Nanobody variants against a PAC domain-containing protein

This site on a PAC domain-containing protein mixes exposed hydrophobic side chains with acidic and basic ones, across helix, strand and loop. A nanobody has to cover the greasy parts without leaving charges or backbone groups buried and unpaired.

Target sequence: MDILDKYIKFLDFLVEFLGKDTEVVLQDFRNGFDHSVVYIKNNLSGRKKGAPATDFVMDVFKSKIYLHKDYIVNYRTKSLNGMQLYSSSFFIKENNKLIGMICLNTDKSKILKLKNLFEASLKIIDEETTIEYIDDDEELVKETFFSNSENLIDAVILEETQGKDISKYPLTKDEKVAIVRSLYQKEFFNLKNSIEKLANVFSMSEVSIYKYIQQVKSEQ

Starting nanobody: EVQLVESGGGLVQAGGSLRLSCAASGFTFRSSQMGWYRQAPGKQRVVVASIIGEEYTYYSNSVKGRFTISRDNAKNTVYLQMNSLKPEDTAVYYCAKLGPLISLNGVILYEYWGQGTQVTVSS

This is the structural model for those sequences.
Amino acid sequence: MDILDKYIKFLDFLVEFLGKDTEVVLQDFRNGFDHSVVYIKNNLSGRKKGAPATDFVMDVFKSKIYLHKDYIVNYRTKSLNGMQLYSSSFFIKENNKLIGMICLNTDKSKILKLKNLFEASLKIIDEETTIEYIDDDEELVKETFFSNSENLIDAVILEETQGKDISKYPLTKDEKVAIVRSLYQKEFFNLKNSIEKLANVFSMSEVSIYKYIQQVKSEQ
Amino acid sequence: EVQLVESGGGLVQAGGSLRLSCAASGFTFRSSQMGWYRQAPGKQRVVVASIIGEEYTYYSNSVKGRFTISRDNAKNTVYLQMNSLKPEDTAVYYCAKLGPLISLNGVILYEYWGQGTQVTVSS
């Protein structure tokens, strides 16, 4: 029995358990990337059996993240039909070689619509009450989907500074350069408004951020 | 920096054809997911067609059979061949690039859009 065939019954189980809002995919990389999708149920992405691997798979192979993690959960993707999905991937390895991947792609549109309706309702309540409060013990906890660019900046700061709280301990120049280098390698600066966002986090001008970027480019 | 430049829009009579082009730069084009979206006045931007790799495509039901998405990886260009155009195809058409970014804390989706090209189909 082929090593990937052993997953098929488990994937059938997952399909029934997770329900119709989660697409379940198995990819086999042993014969290349042009037709890697060998199992797909509850199709949300617009893909079919025999579909090729995407940029994500190429990035997984290039980064070798599978040597450090067995899975990645709750990241965003976009299907061919334009639907935003929440995705998770489990890496199937043989002798530290990535041979396949289980992908779960979840449609959270109903929950996001409910969240947006709730947020709109809170805004109406705030406007109707028109109150200037000094209430030091109450915060509206807003569950917002932060821009992935801000999440990436925070992740890289924690990684490069070993968990420094930058609100209390300023970043050094060497730390800023290391952060910019990591972000540059991750193609962060291709994101809309990325330089402005980083300038705000570092409390410096966009010109200064450009200078760091040029320094990192010259090291390549 | 990512750049997407659309061209090929214009005014055309119903039943006519147009070919849109999107020249792309600033990223690894061959493996990227590319798409064409459109936005009619007062409406949300919606997908028209998308492509992964060289041949794996999606078409919205409203354009299936009439529109063809293709790409030329040597020229870093995505095309949308639009045949049998209808007045309801009138919109600004946008080229889109979607791509994940991997970090130790997860993967992000980011989107880049061109400036758009107007397509107007007269009756």

Every structure here is a computed model, and every effect on binding is predicted from those models, not measured. Numbering is sequential along each chain and follows no antibody scheme. Mutations are always in the nanobody, and each round is compared with the reference, the best design so far.

Round 1 makes Gly26→Asp in CDR1, where the glycine has no lasting contact with the target. Relative to the reference, the mutation makes the predicted interaction neither stronger nor weaker. The pose shifts, but the aspartate finds no steady partner either, which probably explains the indifference. Gly26 stays.

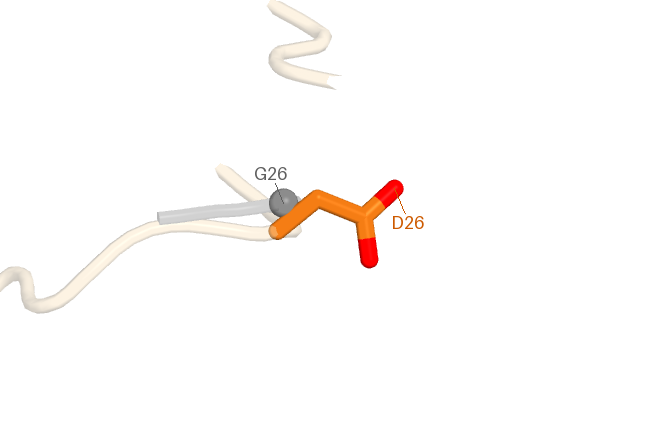
Gly26→Asp, with the old binder overlaid on the new pose and the old side chain gray, the new orange; target residues, blue in close-ups, are too distant to appear here. Throughout, dashed lines are the polar contacts of just the one model drawn; the text counts only contacts that most of the models share.

Round 2 makes Pro100→Ile in CDR3, where the proline rests against the target's Phe56. The variant is predicted to bind worse and is dropped. It has no reliable pose, so there are no new contacts to read. A β-branched side chain may fit this part of the loop poorly.

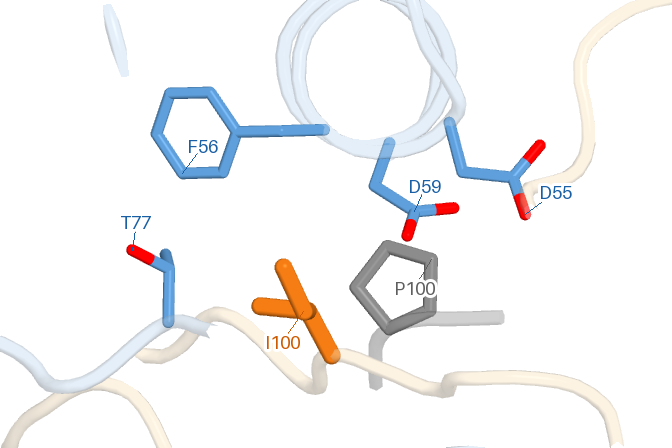
Pro100→Ile with target residues Asp55, Phe56, Asp59 and Thr77.

Round 3 makes Glu111→Ile in CDR3, where the glutamate forms a salt bridge with the target's Lys78. The computed affinity trails that of the reference by a wide margin, and Glu111 stays. The variant cannot be placed with confidence. Isoleucine offers lysine no countercharge, so the lost ion pair is the likely cost.

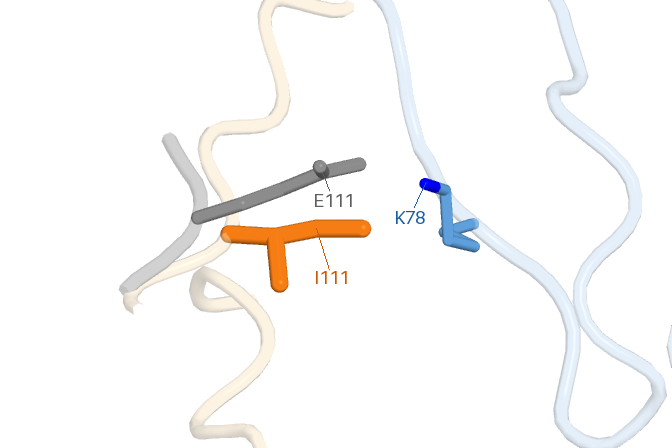
Glu111→Ile, overlaid on the earlier design's pose, with target Lys78.

Round 4 makes Ser31→Tyr in CDR1, where the serine only grazes the target's Thr54, Asp55 and Met58. The prediction: a better binder, and the new reference. In a shifted pose, the ring lies against target Phe33, Ala53, Thr54 and Met58. The tyrosine also hydrogen-bonds to Asp34 and pairs backbone to backbone with Asp55, while the binder's Arg30 gains a salt bridge to Asp34. The ring probably fills a patch that serine is too small to cover.

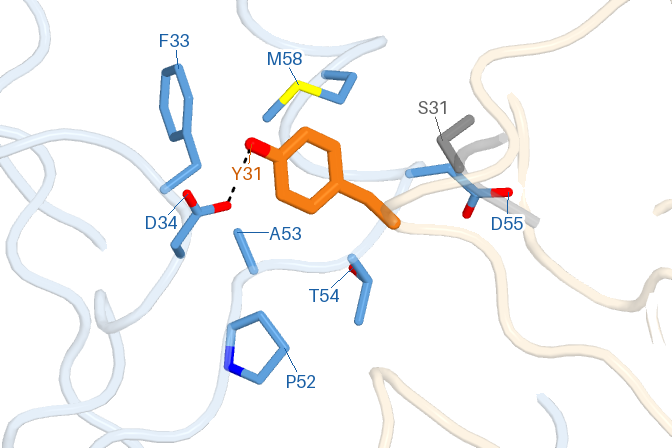
Ser31→Tyr with target residues Phe33, Asp34, Ala53, Thr54, Asp55 and Met58.

Round 5 makes Thr28→His/Tyr31→Phe in CDR1. Thr28 brushes the target's Asp55 and Met58, and Tyr31 holds the patch just described. Taken as a whole, the variant is expected to bind about as tightly as the reference, which stands. The pose moves, and His28 meets Met58. Phe31 keeps the ring contacts and backbone bond but loses the hydrogen bond to Asp34. The ring may matter more than the hydroxyl, although the histidine could mask a loss.

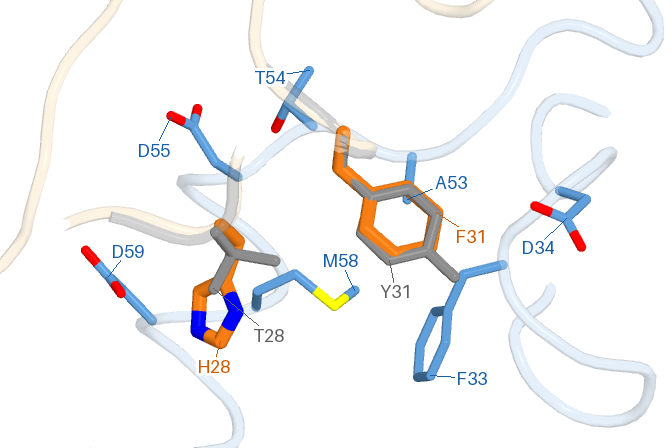
Thr28→His/Tyr31→Phe, with the old binder overlaid on the new pose, near target Phe33, Asp34, Asp55 and Met58.

Round 6 makes Leu98→Pro/Tyr110→Asp in CDR3. Leu98 just reaches the target's Lys78, and Tyr110 has no consistent partner. Relative to the reference, the pair strengthens the predicted interaction, and both mutations are carried forward. In the adjusted pose Pro98 sits against Lys78, while Asp110 remains unengaged. The binder's Ile102 leaves target Asp59 for Ile72 and Tyr75, and its Leu104 reaches target Phe56. Proline may favor a useful loop shape, but neither mutation is tested alone.

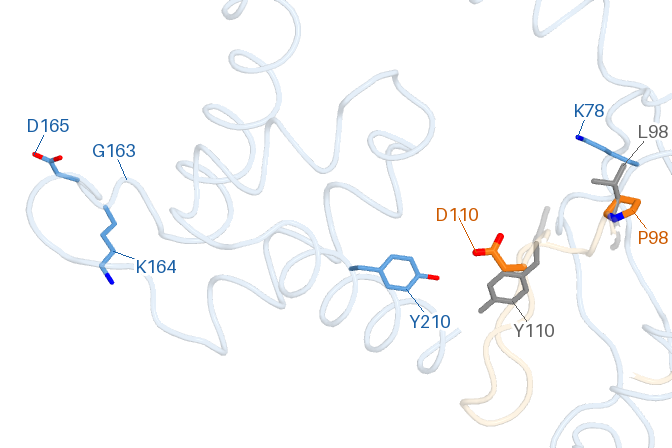
Leu98→Pro/Tyr110→Asp with target residues Lys78, Gly163, Lys164, Asp165 and Tyr210.

Round 7 makes Tyr31→Ile/Pro100→Arg. Tyr31 covers the target's Phe33 patch and bonds to Asp34, and Pro100 now touches target Phe56 and Tyr75. This variant is dropped, as it is modelled to bind worse. Arg100 keeps those contacts and adds a salt bridge to Asp55 and hydrogen bonds to Thr77 and the Arg76 backbone. Ile31, however, loses Phe33, Asp34 and the backbone bond to Asp55. Those losses may outweigh the gains, or arginine may be costly to bury.

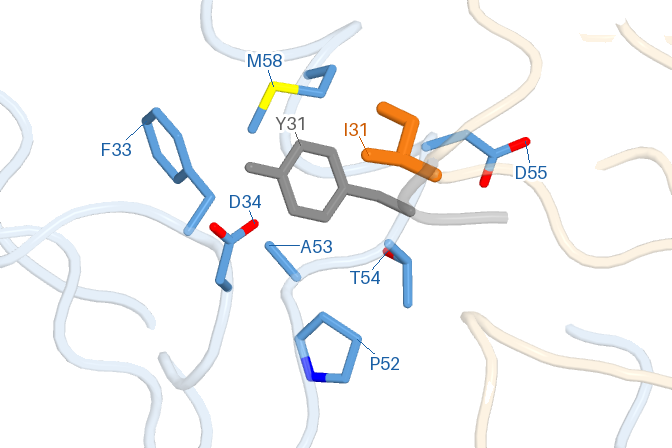
Tyr31→Ile with target residues Phe33, Asp34, Thr54, Asp55 and Met58.

Round 8 makes Ser32→Tyr/Gln33→Leu/Leu109→Arg. In CDR1, Ser32 touches target Asp55, and Gln33 bonds to the target's Ser79 backbone and leans on Leu80. In CDR3, Leu109 contacts target Phe56 and Asp59. The predicted affinity falls far below that of the reference, and nothing is kept. No trustworthy pose emerges. Crowding at 32, a lost hydrogen bond at 33 and a new charge at 109 are all possible causes.

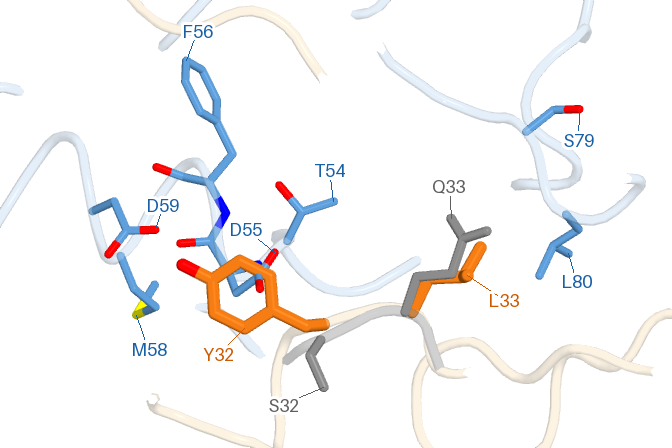
Ser32→Tyr/Gln33→Leu, overlaid on the earlier design's pose, near target Asp55, Ser79 and Leu80.

Round 9 makes Tyr31→Phe/Ser50→Ala, removing hydroxyls from both residues. Tyr31 hydrogen-bonds to target Asp34, and Ser50 in CDR2 to the backbone of target Leu80. The computed result: essentially no change in binding, so the reference holds. Both bonds disappear, but Phe31 and Ala50 retain most of the packing, and the binder's Ser32 gains a hydrogen bond to Asp55. The lost bonds may be worth little more than bonds to water, or the new one may compensate.

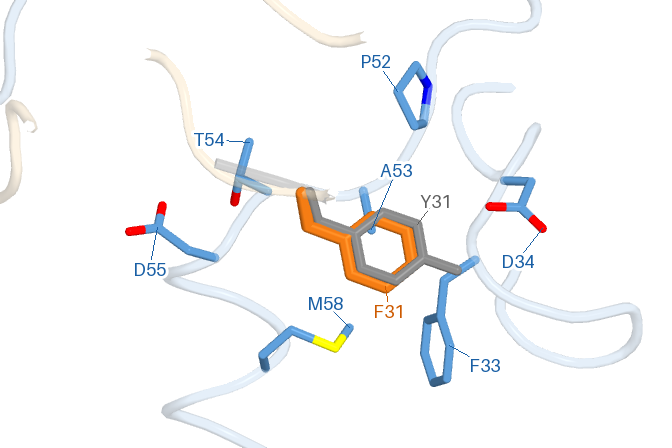
Tyr31→Phe with target residues Phe33, Asp34, Pro52, Thr54 and Met58.

Round 10 makes Thr28→Ile/Pro100→Tyr/Asp110→Tyr. Thr28 lies against target Met58, Pro100 against target Phe56 and Tyr75, and Asp110 has no steady contact. Taken together, these mutations are predicted to give much tighter binding, and the variant becomes the reference. In a shifted pose, Tyr100 spans the target's Asp55, Phe56, Asp59 and Thr77. Its backbone bonds to Asp59 and its hydroxyl to the Lys78 backbone. The binder's Ser32 and Gln33 also gain hydrogen bonds to Asp55. Ile28 only skims Met58 and the restored Tyr110 stays unengaged, so the contacts point to Tyr100, though its share is not isolated.

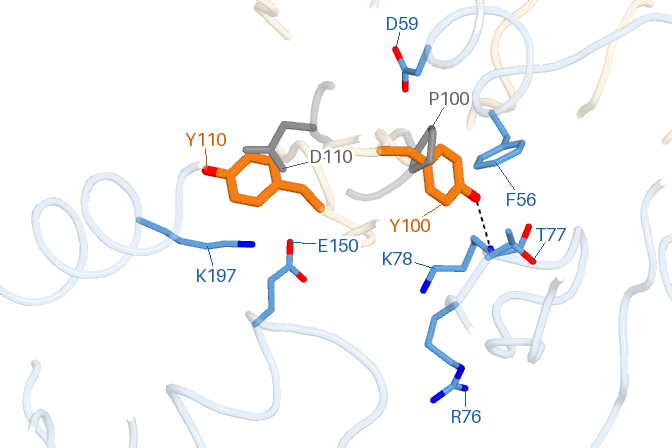
Pro100→Tyr/Asp110→Tyr with target residues including Phe56, Asp59, Thr77 and Lys78.

Round 11 makes Tyr58→Ile/Pro98→Asn/Tyr100→Ile. Tyr58 in CDR2 covers target Leu80 and Asn81, Pro98 meets target Asp55 and Lys78, and Tyr100 bridges the target's helix and strand. Relative to the reference, the modelled interaction is far weaker, and the set is discarded. The pose changes. Ile58 keeps its neighbors and adds target Ser45, Asn98 makes only glancing contact, and Ile100 retains just Phe56. The thinner CDR3 contact is the likelier cause, consistent with isoleucine at 100 in round 2.

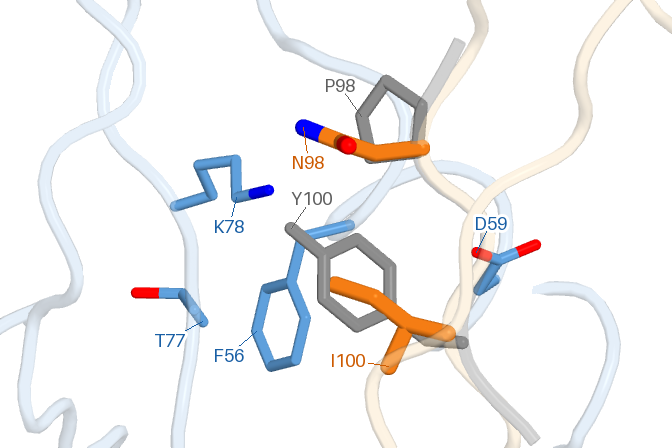
Pro98→Asn/Tyr100→Ile, with the old binder overlaid on the new pose, near target Phe56, Asp59, Thr77 and Lys78.

Round 12 makes Leu109→His, where the leucine now lies along the target's Arg76, Lys78 and Gln84. The variant is predicted to bind far worse and is dropped. His109 leaves those strand residues and hydrogen-bonds to target Asp59. As the pose shifts, the binder's Ser32 and Gln33 lose their bonds to Asp55. Leucine probably suits the aliphatic stems of those long polar side chains better than an imidazole does.

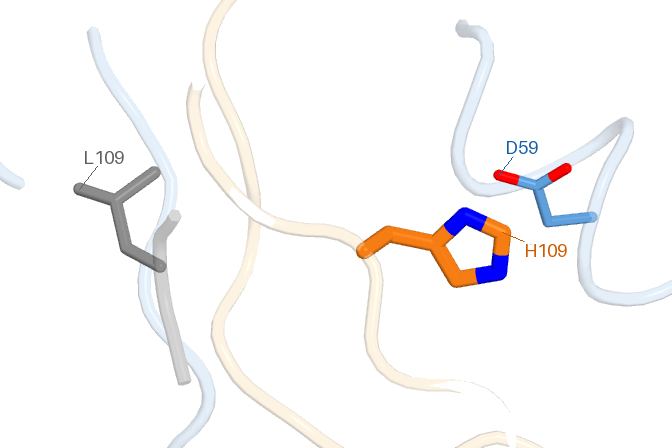
Leu109→His, with the old binder overlaid on the new pose, beside target Asp59.

Round 13 makes Tyr31→Phe/Lys97→Arg. Tyr31 contacts target Phe33 and Met58 and bonds to Asp34, while Lys97 in CDR3 forms a salt bridge with target Asp55. The expected affinity lags far behind that of the reference, which is retained. Phe31 loses the Asp34 hydrogen bond, and Arg97 pairs with both Asp55 and Asp59. The pose moves, and the binder's Ser32 and Gln33 again lose their Asp55 bonds. Since earlier variants tolerate Phe31, suspicion falls on the bulkier arginine, though the hydroxyl could matter more in this background.

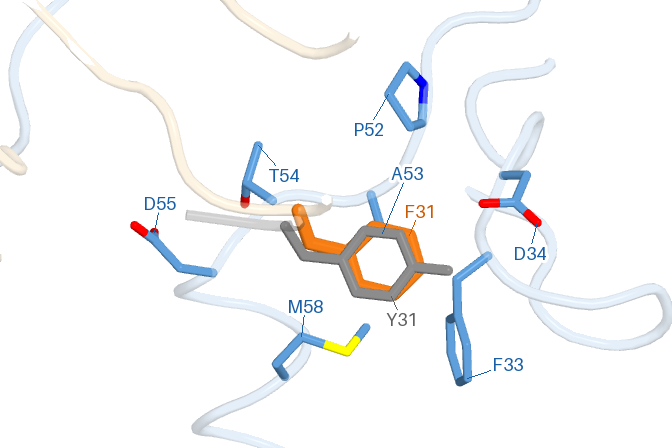
Tyr31→Phe with target residues Phe33, Asp34, Pro52, Asp55 and Met58.

Round 14 makes Pro98→Thr/Gly106→Tyr/Glu111→Leu in CDR3. Pro98 touches target Asp55 and Lys78, Gly106 has no regular contact, and Glu111 pairs with Lys78. Taken as a whole, the variant is predicted to bind less tightly than the reference and is set aside. In an altered pose, Thr98 and Tyr106 scarcely reach target Asp55 and Glu159, respectively. Leu111 contacts target Lys78 and Phe145 but cannot form the salt bridge. That loss echoes round 3 and plausibly contributes, as may the missing proline.

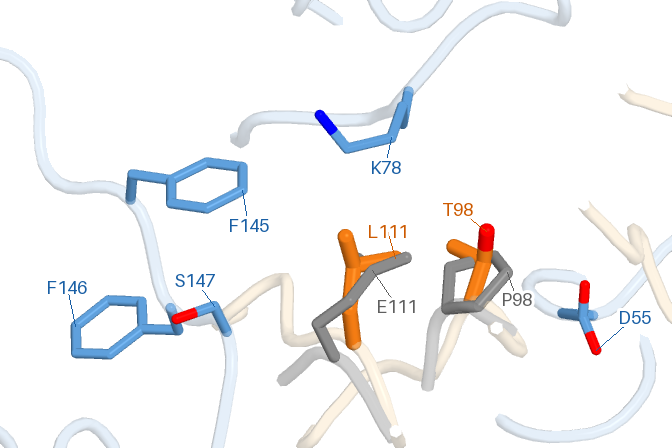
Pro98→Thr/Glu111→Leu, with the old binder overlaid on the new pose, near target Asp55, Lys78 and Phe145.

The best design is the one from round 10, which differs from the start by Thr28→Ile/Ser31→Tyr/Leu98→Pro/Pro100→Tyr. Its interface is modelled with confidence, and it is predicted to bind far better than the start.

Final nanobody: EVQLVESGGGLVQAGGSLRLSCAASGFIFRYSQMGWYRQAPGKQRVVVASIIGEEYTYYSNSVKGRFTISRDNAKNTVYLQMNSLKPEDTAVYYCAKPGYLISLNGVILYEYWGQGTQVTVSS

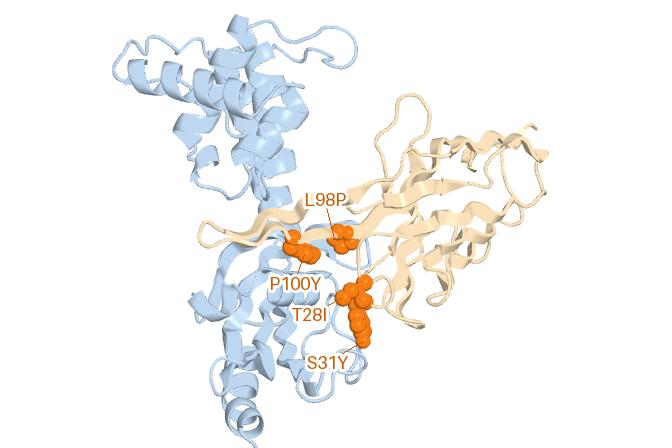
The whole final complex, with the target pale blue, the binder pale orange and side chains that differ from the start as orange spheres.

The predictions favor an aromatic ring at binder position 31, against the target's Phe33 and Met58. They also favor a CDR3 with proline at 98 and tyrosine at 100, reaching from target Phe56 to the Lys78 backbone. The target's Lys78 is best served by glutamate at 111 for its charge and leucine at 109 for its stem. Its Asp55 is held by the binder's Lys97, Ser32 and Gln33 backbone, while CDR2 covers target Leu80 and the binder's Ile102, Leu104 and Val107 cover the hydrophobic surface around target Phe56 and Ile65.

The predictions disfavor isoleucine at 100, histidine at 109 and an aliphatic residue at 111. With less certainty, since they come from combined mutations, they also disfavor isoleucine at 31, arginine at 97 and remodelling 32, 33 and 109 together. An added salt bridge or hydrogen bond is no assurance of better predicted binding when existing contacts are lost alongside it.